# Designing a minibinder against a CdiA tRNA nuclease domain protein

The target is a tRNA nuclease CdiA C-terminal domain-containing protein from Coriobacteriia.

Target sequence: MPETGNIVIQGGVKPWPHELRTAEALAAHDLTVTFLVRKEGEHQSSADVEIDGIEWEMKSPISNNLSNVQKTLRKAAHQSSCIIYDSQRVKNLTDQQIERELRKQAKAFRSIKHVIFVTKKRNLIDIK

Starting binder sequence: YQELLDFIVMLANKASDKYSDAVQHLGNQVEYVLYSGEYSDAEIARKMDEFRDKAYALEAAMNQ

Modelled complex:
Amino acid sequence: MPETGNIVIQGGVKPWPHELRTAEALAAHDLTVTFLVRKEGEHQSSADVEIDGIEWEMKSPISNNLSNVQKTLRKAAHQSSCIIYDSQRVKNLTDQQIERELRKQAKAFRSIKHVIFVTKKRNLIDIK
Amino acid sequence: YQELLDFIVMLANKASDKYSDAVQHLGNQVEYVLYSGEYSDAEIARKMDEFRDKAYALEAAMNQ
Repeated sequence: MPETGNIVIQGGVKPWPHELRTAEALAAHDLTVTFLVRKEGEHQSSADVEIDGIEWEMKSPISNNLSNVQKTLRKAAHQSSCIIYDSQRVKNLTDQQIERELRKQAKAFRSIKHVIFVTKKRNLIDIK
Repeated sequence: YQELLDFIVMLANKASDKYSDAVQHLGNQVEYVLYSGEYSDAEIARKMDEFRDKAYALEAAMNQ
């Protein structure tokens, strides 16, 4: 199907390859993802991105267990109430297992307003 | 270099909150060096040796 989304990279920003892969999945579903210039001195593994005028925290953890889901959401919630979780680098767990855990943990974190799950098959699931 | 990537996944599985960011960052660096296309074979080999040392240091710190 034709893609109508886009990836915008603000000058000076160099996203990690895994961040680009997450953004590509989002763009394939008609979203425009803008990688924002980071504040100097912040060298985190995740990027600040804007989608539909809202800042999102993108996470694509390297993991092989479900306990990492809670850890990832907790850290992301400190950065934004809107979180994108990509399971691309989560080994040995199915997207069904991960989705179930995401729904449980996102409900438990009241500060989280929205969670989008990007599956291994590059589909989007609205968790919260 | 697959052995190093597999080791980093095992470290990520074990990592407490104290070490989780460092392990994730190391994994990101390894992927970037391997797949960015910015490094010669010789540079890759040197950086992988450095990353392996960092991974062992992280493991040692996590076991204390």

All structures and binding effects described here are inferred by computation, not observed in experiments.

## 1. What does Asn13→Asp do?

Asn13, in the binder's first helix, rests against target Asn65 and hydrogen-bonds to it. Predicted binding is essentially unchanged, so the starting design remains the incumbent, the best design so far. Aspartate keeps the hydrogen bond and packs against target Asn64. Its similar shape probably lets it do the same job.

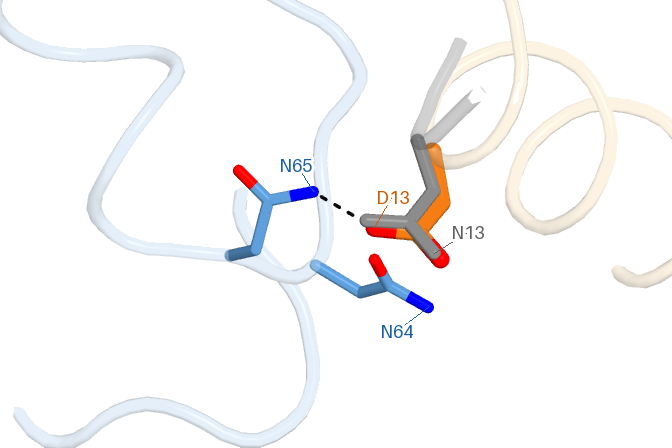
Asn13→Asp, with the old side chain gray, the new one orange, and target Asn64 and Asn65 blue. These views use one predicted model apiece and draw its polar contacts as dashes; the text follows the consensus of the predictions, so the two can differ.

## 2. How does Gln2→His + Gly27→Ser + Gln29→Met fare?

Binder Gln2, in the first helix, grazes target Lys91, while Gly27 and Gln29, in the second, brush target Ile62 and Trp16 respectively. The candidate is inferior by the score and is dropped. It cannot be placed reliably on the target, so contacts do not reveal which replacement is responsible.

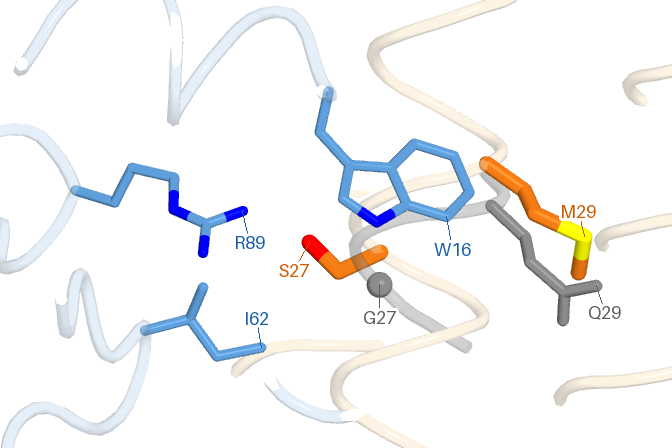
Gly27→Ser + Gln29→Met near target Trp16, Ile62 and Arg89.

## 3. What follows from Ser16→Asp + Asn28→Asp?

Binder Ser16 is a loop residue with no steady partner. Asn28, in the second helix, lies against target Trp16 and His18 and hydrogen-bonds to His18 and Arg89. The pair is predicted to be neutral, and the incumbent stays.

The new Asp16 only skims target Lys71. Binder Asp28 preserves the packing and exchanges the hydrogen bonds for a salt bridge to target Arg89, possibly an even trade.

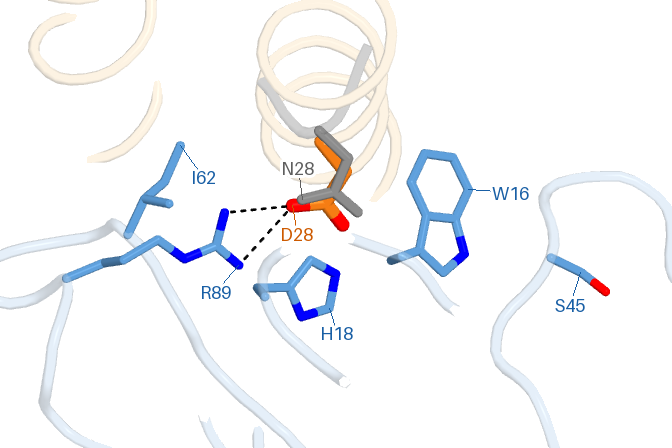
Asn28→Asp among target Trp16, His18, Ser45, Ile62 and Arg89.

## 4. What is the effect of Asp17→Gln + Gln24→Phe?

Asp17, in a binder loop, forms a salt bridge with target Arg74. Gln24, in the second helix, touches target Ile62 and hydrogen-bonds to its backbone. Predicted binding is greatly reduced, and neither replacement is kept. No dependable complex emerges. Removing the charge or the hydrogen-bonding amide could each be costly.

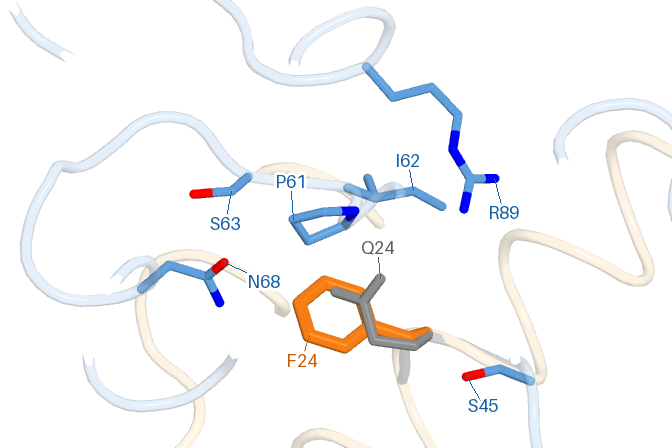
Gln24→Phe, laid onto the incumbent's pose, near target Pro61, Ile62, Ser63 and Arg89.

## 5. How does Ala15→His + Gln24→Val + Asn28→Leu compare?

The backbone of binder loop residue Ala15 hydrogen-bonds to target Lys71. Binder Gln24 bonds to the target's Ile62 backbone, and binder Asn28 to its His18 and Arg89. The combination is predicted to be strongly deleterious and is discarded. Its binding mode is uncertain. Valine and leucine side chains cannot hydrogen-bond, a plausible cause, although no single replacement can be blamed.

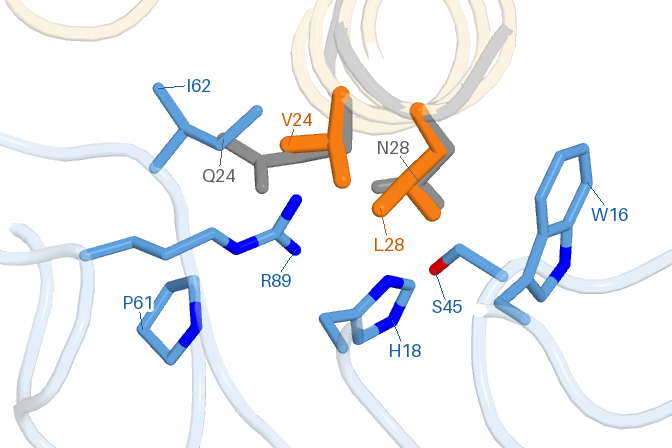
Gln24→Val + Asn28→Leu, overlaid on the incumbent's pose, with target Trp16, His18, Ile62 and Arg89.

## 6. What happens with Asn28→Met?

Binder Asn28 combines packing against target Trp16 and His18 with hydrogen bonds to His18 and Arg89. By the score, this candidate is far inferior, so asparagine stays. The model finds no convincing placement. Methionine is longer and nonpolar, which suggests that the site needs a compact polar group.

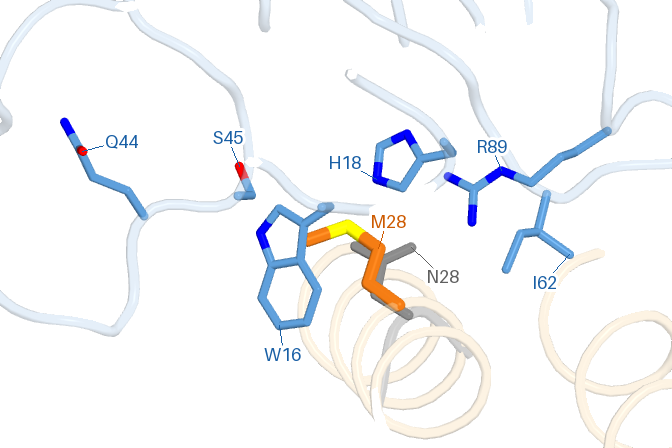
Asn28→Met beside target Trp16, His18, Ile62 and Arg89.

## 7. What does Val9→Ile do?

Val9, in the binder's first helix, sits against target Ser63, Asn64 and Lys91. The replacement is predicted to be neutral and is not adopted. Isoleucine meets target Ile62 in place of Ser63 and retains the other partners. There appears to be room for one more carbon but little reward for it.

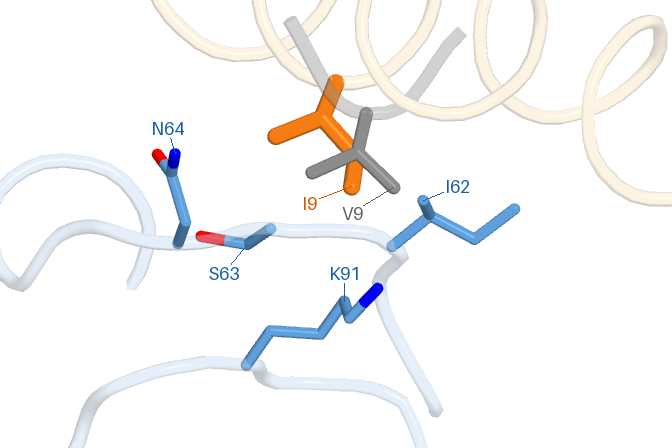
Val9→Ile with target Ile62, Ser63, Asn64 and Lys91.

## 8. How does Gln24→Phe + Gly27→Tyr fare?

Binder Gln24 hydrogen-bonds to the backbone of target Ile62, a residue that binder Gly27, one helical turn away, only grazes. Predicted binding is sharply reduced, leaving the incumbent in place. The candidate has no trustworthy pose. Two added rings may crowd the site, or the loss of a polar group at binder position 24 may be enough.

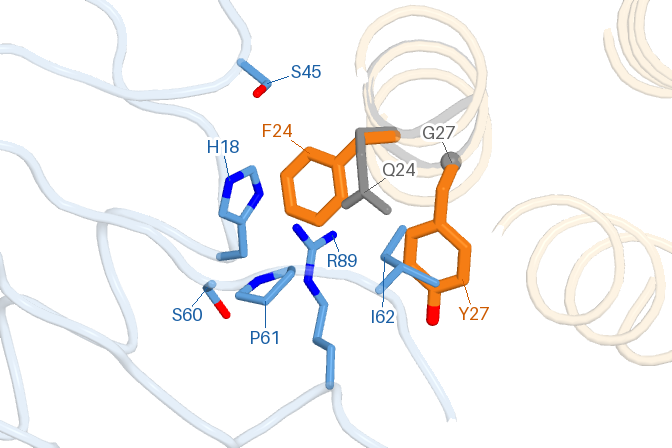
Gln24→Phe + Gly27→Tyr, superposed on the incumbent's pose, near target Ser60, Pro61, Ile62 and Arg89.

## 9. What follows from Gln24→Glu + Gly27→Phe + Tyr32→Ile?

In the binder's second helix, Gln24 bonds to the backbone of target Ile62, Gly27 brushes that same residue, and Tyr32 leans on target Trp16 and Pro17. The candidate is far superior by the score and becomes the incumbent, carrying all three replacements forward.

Binder Glu24 forms a salt bridge with target Arg89, Phe27 packs against target Ile62 and Arg89, and Ile32 keeps the tyrosine's partners. Elsewhere, binder Ala12 gains contact with target Ile62 and Ser63, Asn13 moves a hydrogen bond from target Asn65 to Ser63, and binder Val9 and Ala15 lose their links to target Asn64 and Lys71. Pairing the arginine's charge while covering nearby nonpolar surface is a plausible explanation, but this candidate cannot apportion the credit.

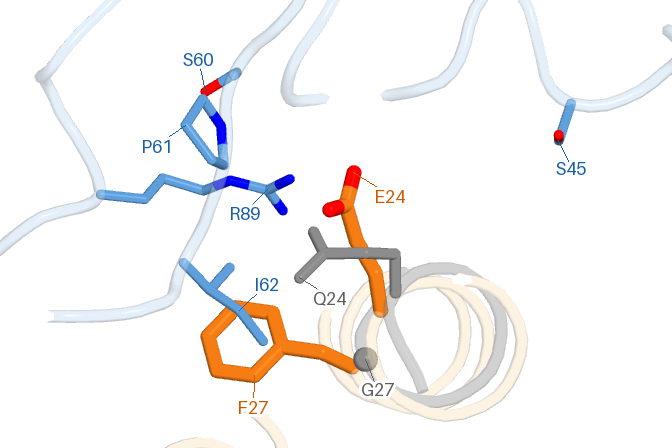
Gln24→Glu + Gly27→Phe near target Ser60, Pro61, Ile62 and Arg89.

## 10. What is the effect of Asp53→Ala?

Asp53, in the binder's third helix, has no lasting contact with the target. Predicted binding is about unchanged, and the incumbent stands. Alanine finds no partner either, presumably because the position lies away from the interface.

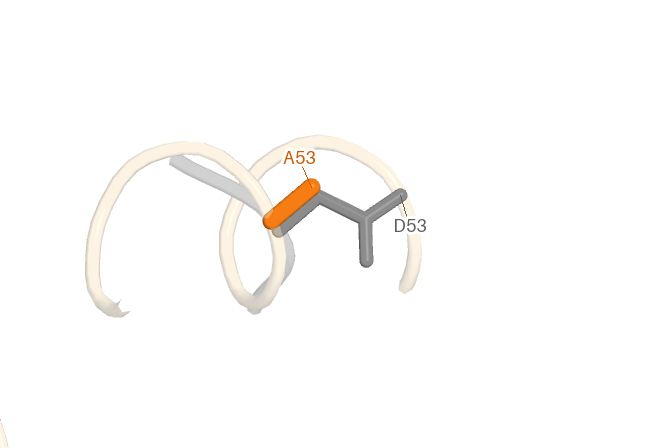
Asp53→Ala, with no target residue close enough to draw.

## 11. How does Ala15→Tyr + Asp17→Ser + Glu31→Leu compare?

In the binder's loop, Ala15 now just skims target Lys71, and Asp17 pairs with target Arg74. Glu31, in the second helix, forms salt bridges with target Arg21 and Arg89. Together the replacements are predicted to be highly deleterious, and none is retained. No reliable pose is found. Leaving the arginines without these acidic partners is a likely cause, though the bulky tyrosine may contribute.

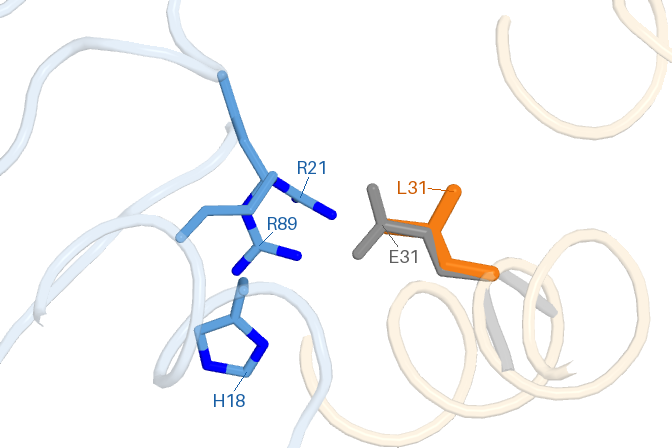
Glu31→Leu, laid onto the incumbent's pose, with target His18, Arg21 and Arg89.

## 12. What happens with Asn13→Asp + Ser36→Thr?

Binder Asn13 now hydrogen-bonds to target Ser63 and the Asn64 backbone, packs against Asn64, and bonds through its own backbone to Asn65. Ser36, in a binder loop, has no steady partner. Predicted binding is improved, and both replacements enter the incumbent.

Binder Asp13 reproduces the asparagine's contacts, while Thr36 lightly brushes target Pro17. These small differences do not clearly explain the gain.

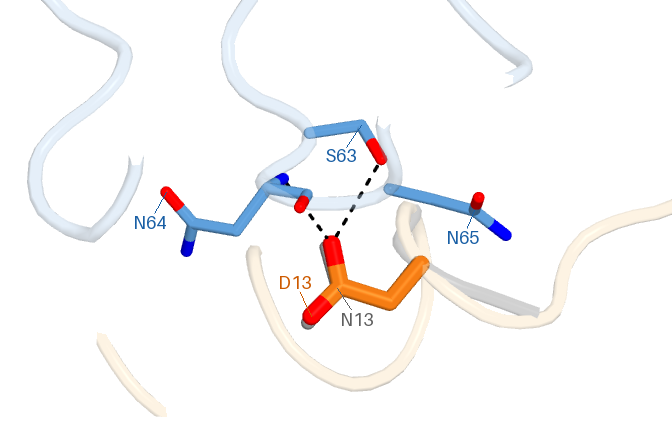
Asn13→Asp beside target Ser63, Asn64 and Asn65.

## 13. What does Glu38→Trp do?

Glu38, in a binder loop, makes a salt bridge with target Lys14. The candidate is about level with the incumbent by the score, so glutamate stays. Tryptophan makes no persistent target contact. The lost bridge seems to contribute little, as is common for charge pairs exposed to water.

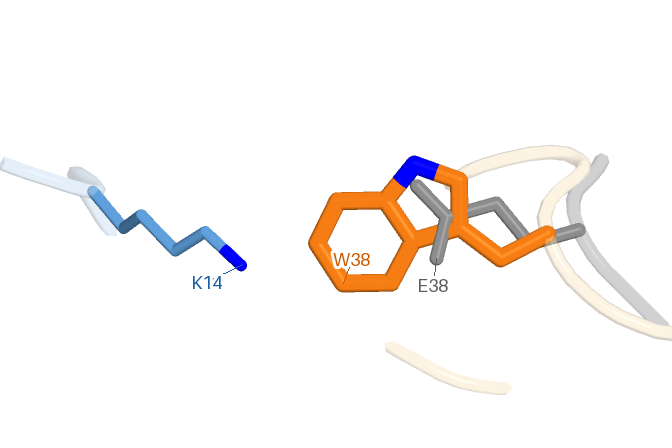
Glu38→Trp near target Lys14.

## 14. How does Val9→Phe fare?

Binder Val9 now rests against target Ile62. Predicted binding is much reduced, and valine is retained. The ring reaches target Ile62 and Lys91, but binder Ala12 and Asp13 both lose hold of target Ser63, and Asp13 loses its backbone bond to target Asn65. New contacts from binder Asp13 to target Asn64 and binder Asp17 to target Lys71 apparently do not compensate. Since isoleucine is tolerated in the starting design, the larger ring probably displaces its neighbours.

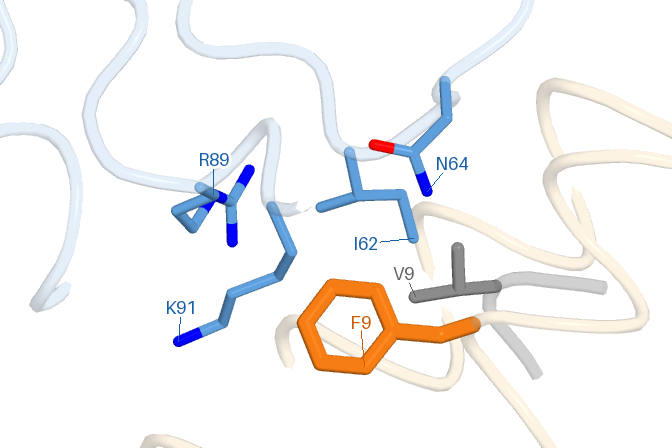
Val9→Phe among target Ile62, Asn64, Arg89 and Lys91.

## 15. What is the effect of Asn28→Phe?

In the incumbent, Asn28 touches target Trp16 and hydrogen-bonds to target His18 and Arg89. The replacement is predicted to be severely deleterious and is rejected. The complex cannot be modelled with confidence. As with methionine, a larger nonpolar side chain seems ill suited to these polar partners.

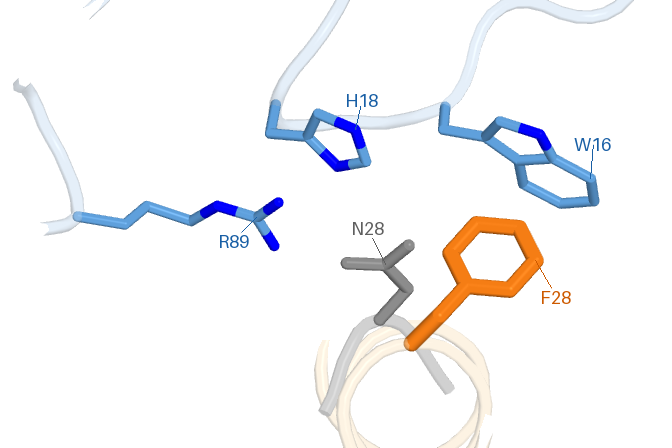
Asn28→Phe with target Trp16, His18 and Arg89.

## 16. What follows from Asp13→Asn?

Binder Asp13 hydrogen-bonds along target Ser63, Asn64 and Asn65, and this replacement restores the starting residue. Predicted binding is effectively unchanged, so aspartate stays. Asparagine loses the bond to target Ser63 but keeps the rest. Either residue appears to serve, which tentatively points to binder Thr36 as the source of the gain in candidate 12.

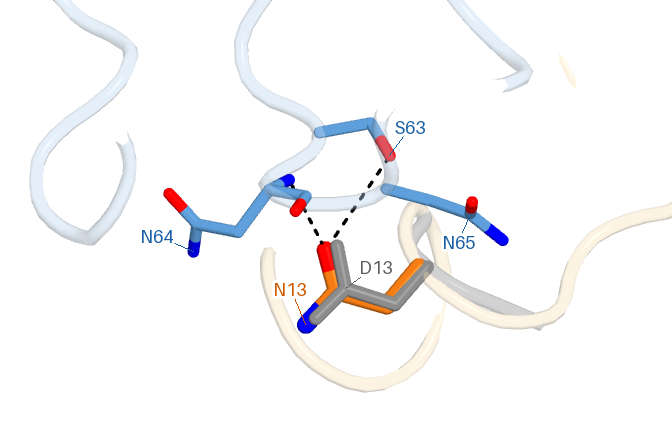
Asp13→Asn alongside target Ser63, Asn64 and Asn65.

## 17. How does Asp13→Glu + Ser16→Asn + Glu24→Asp compare?

Binder Asp13 bonds to the target's Ser63 to Asn65 stretch, binder Ser16 has no steady partner, and binder Glu24 pairs with target Arg89. The score marks this candidate as inferior, and it is set aside.

The longer Glu13 packs along the same stretch but hydrogen-bonds only to target Asn64. Binder Asn16 remains unengaged, and Asp24 loses the salt bridge, merely grazing target Ile62. Both acids keep their charge, so side-chain reach probably matters at one or both positions.

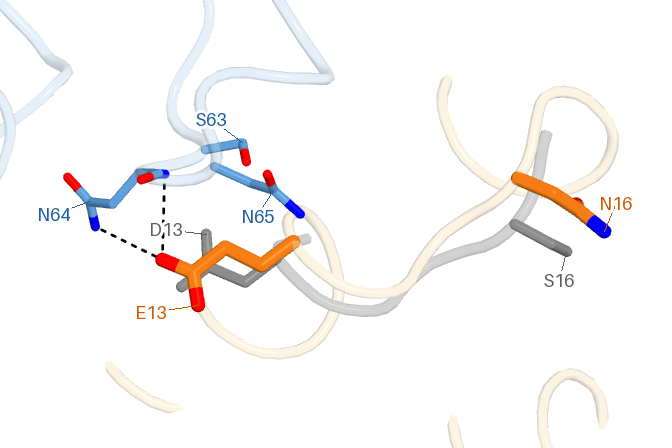
Asp13→Glu + Ser16→Asn with target Ser63, Asn64 and Asn65.

## 18. What happens with Ile32→Tyr?

Binder Ile32 lies against target Trp16 and Pro17, where the starting design has tyrosine. The reversal is predicted to be beneficial, and this candidate becomes the incumbent. Tyrosine has the same partners, but its flat ring may fit the tryptophan and proline rings more closely. The gain in candidate 9 therefore probably comes from binder Glu24, Phe27 or both.

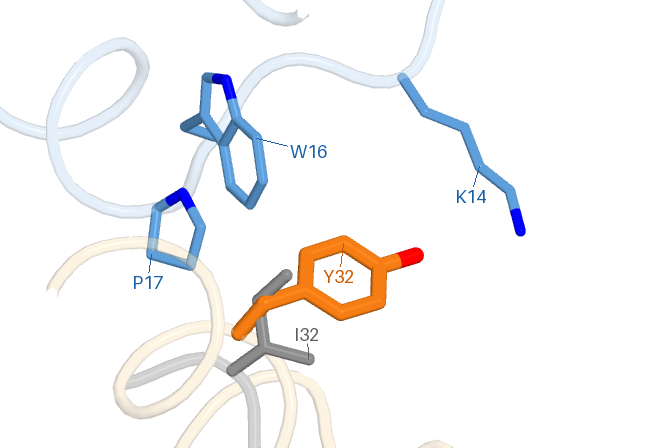
Ile32→Tyr near target Lys14, Trp16 and Pro17.

## 19. What does Phe27→Asp do?

Binder Phe27 packs against target Ile62 and Arg89. Predicted binding is reduced, so phenylalanine stays. Aspartate still touches target Ile62 and gains a salt bridge to Arg89, but binder Asn28 loses its packing against target His18, and binder Glu38 its bridge to target Lys14. With acids already near the arginine, nonpolar cover may be worth more than another charge.

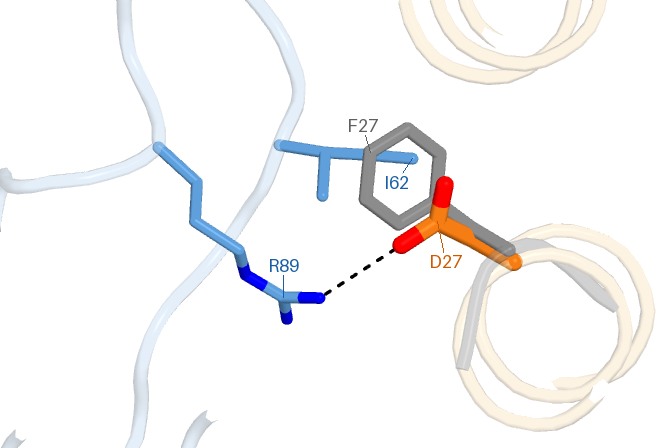
Phe27→Asp beside target Ile62 and Arg89.

## Which design is best overall?

Candidate 18 is the best, far superior to the start by the score and with a confidently predicted interface. It carries Asn13→Asp + Gln24→Glu + Gly27→Phe + Ser36→Thr.

Final binder sequence: YQELLDFIVMLADKASDKYSDAVEHLFNQVEYVLYTGEYSDAEIARKMDEFRDKAYALEAAMNQ

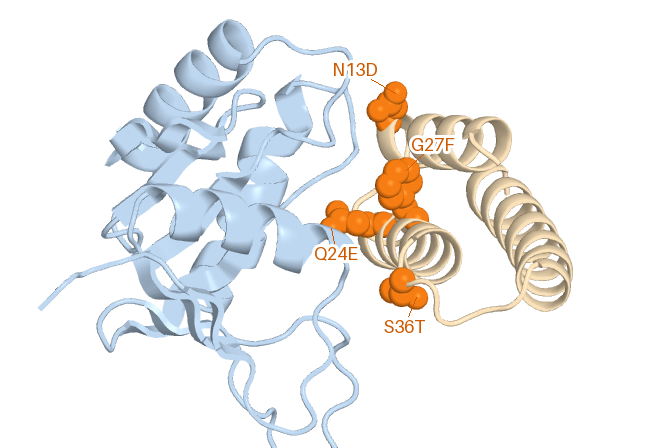
The whole final complex, with the target pale blue, the binder pale orange, and side chains that differ from the start as orange spheres.

## What does this target want from a binder?

The predictions favor a second helix that surrounds target Arg89 with complementary chemistry. Binder position 28 needs a short polar side chain, with asparagine bonding to target His18 and Arg89. Phenylalanine is preferred to aspartate at binder position 27, against target Ile62 and Arg89, and tyrosine to isoleucine at position 32, against target Trp16 and Pro17.

The modelled interface also pairs binder Glu31 with target Arg21 and Arg89, binder Asp17 with target Arg74, and binder Asp21 with target Lys75, though none of these acids is tested alone. Glutamate looks suitable at binder position 24, but it too is never isolated, and its salt bridge is not among the final model's contacts.

Along the target's Ile62 to Asn65 loop, the predictions favor valine or isoleucine at binder position 9 and aspartate or asparagine at 13. Threonine at 36 may help for reasons that remain unclear, while positions 38 and 53 tolerate the replacements tried.

The predictions argue most clearly against large nonpolar residues at binder position 28 and a bulky ring at 9. They also disfavor combinations that make position 24 nonpolar or remove the acids at 17 and 31.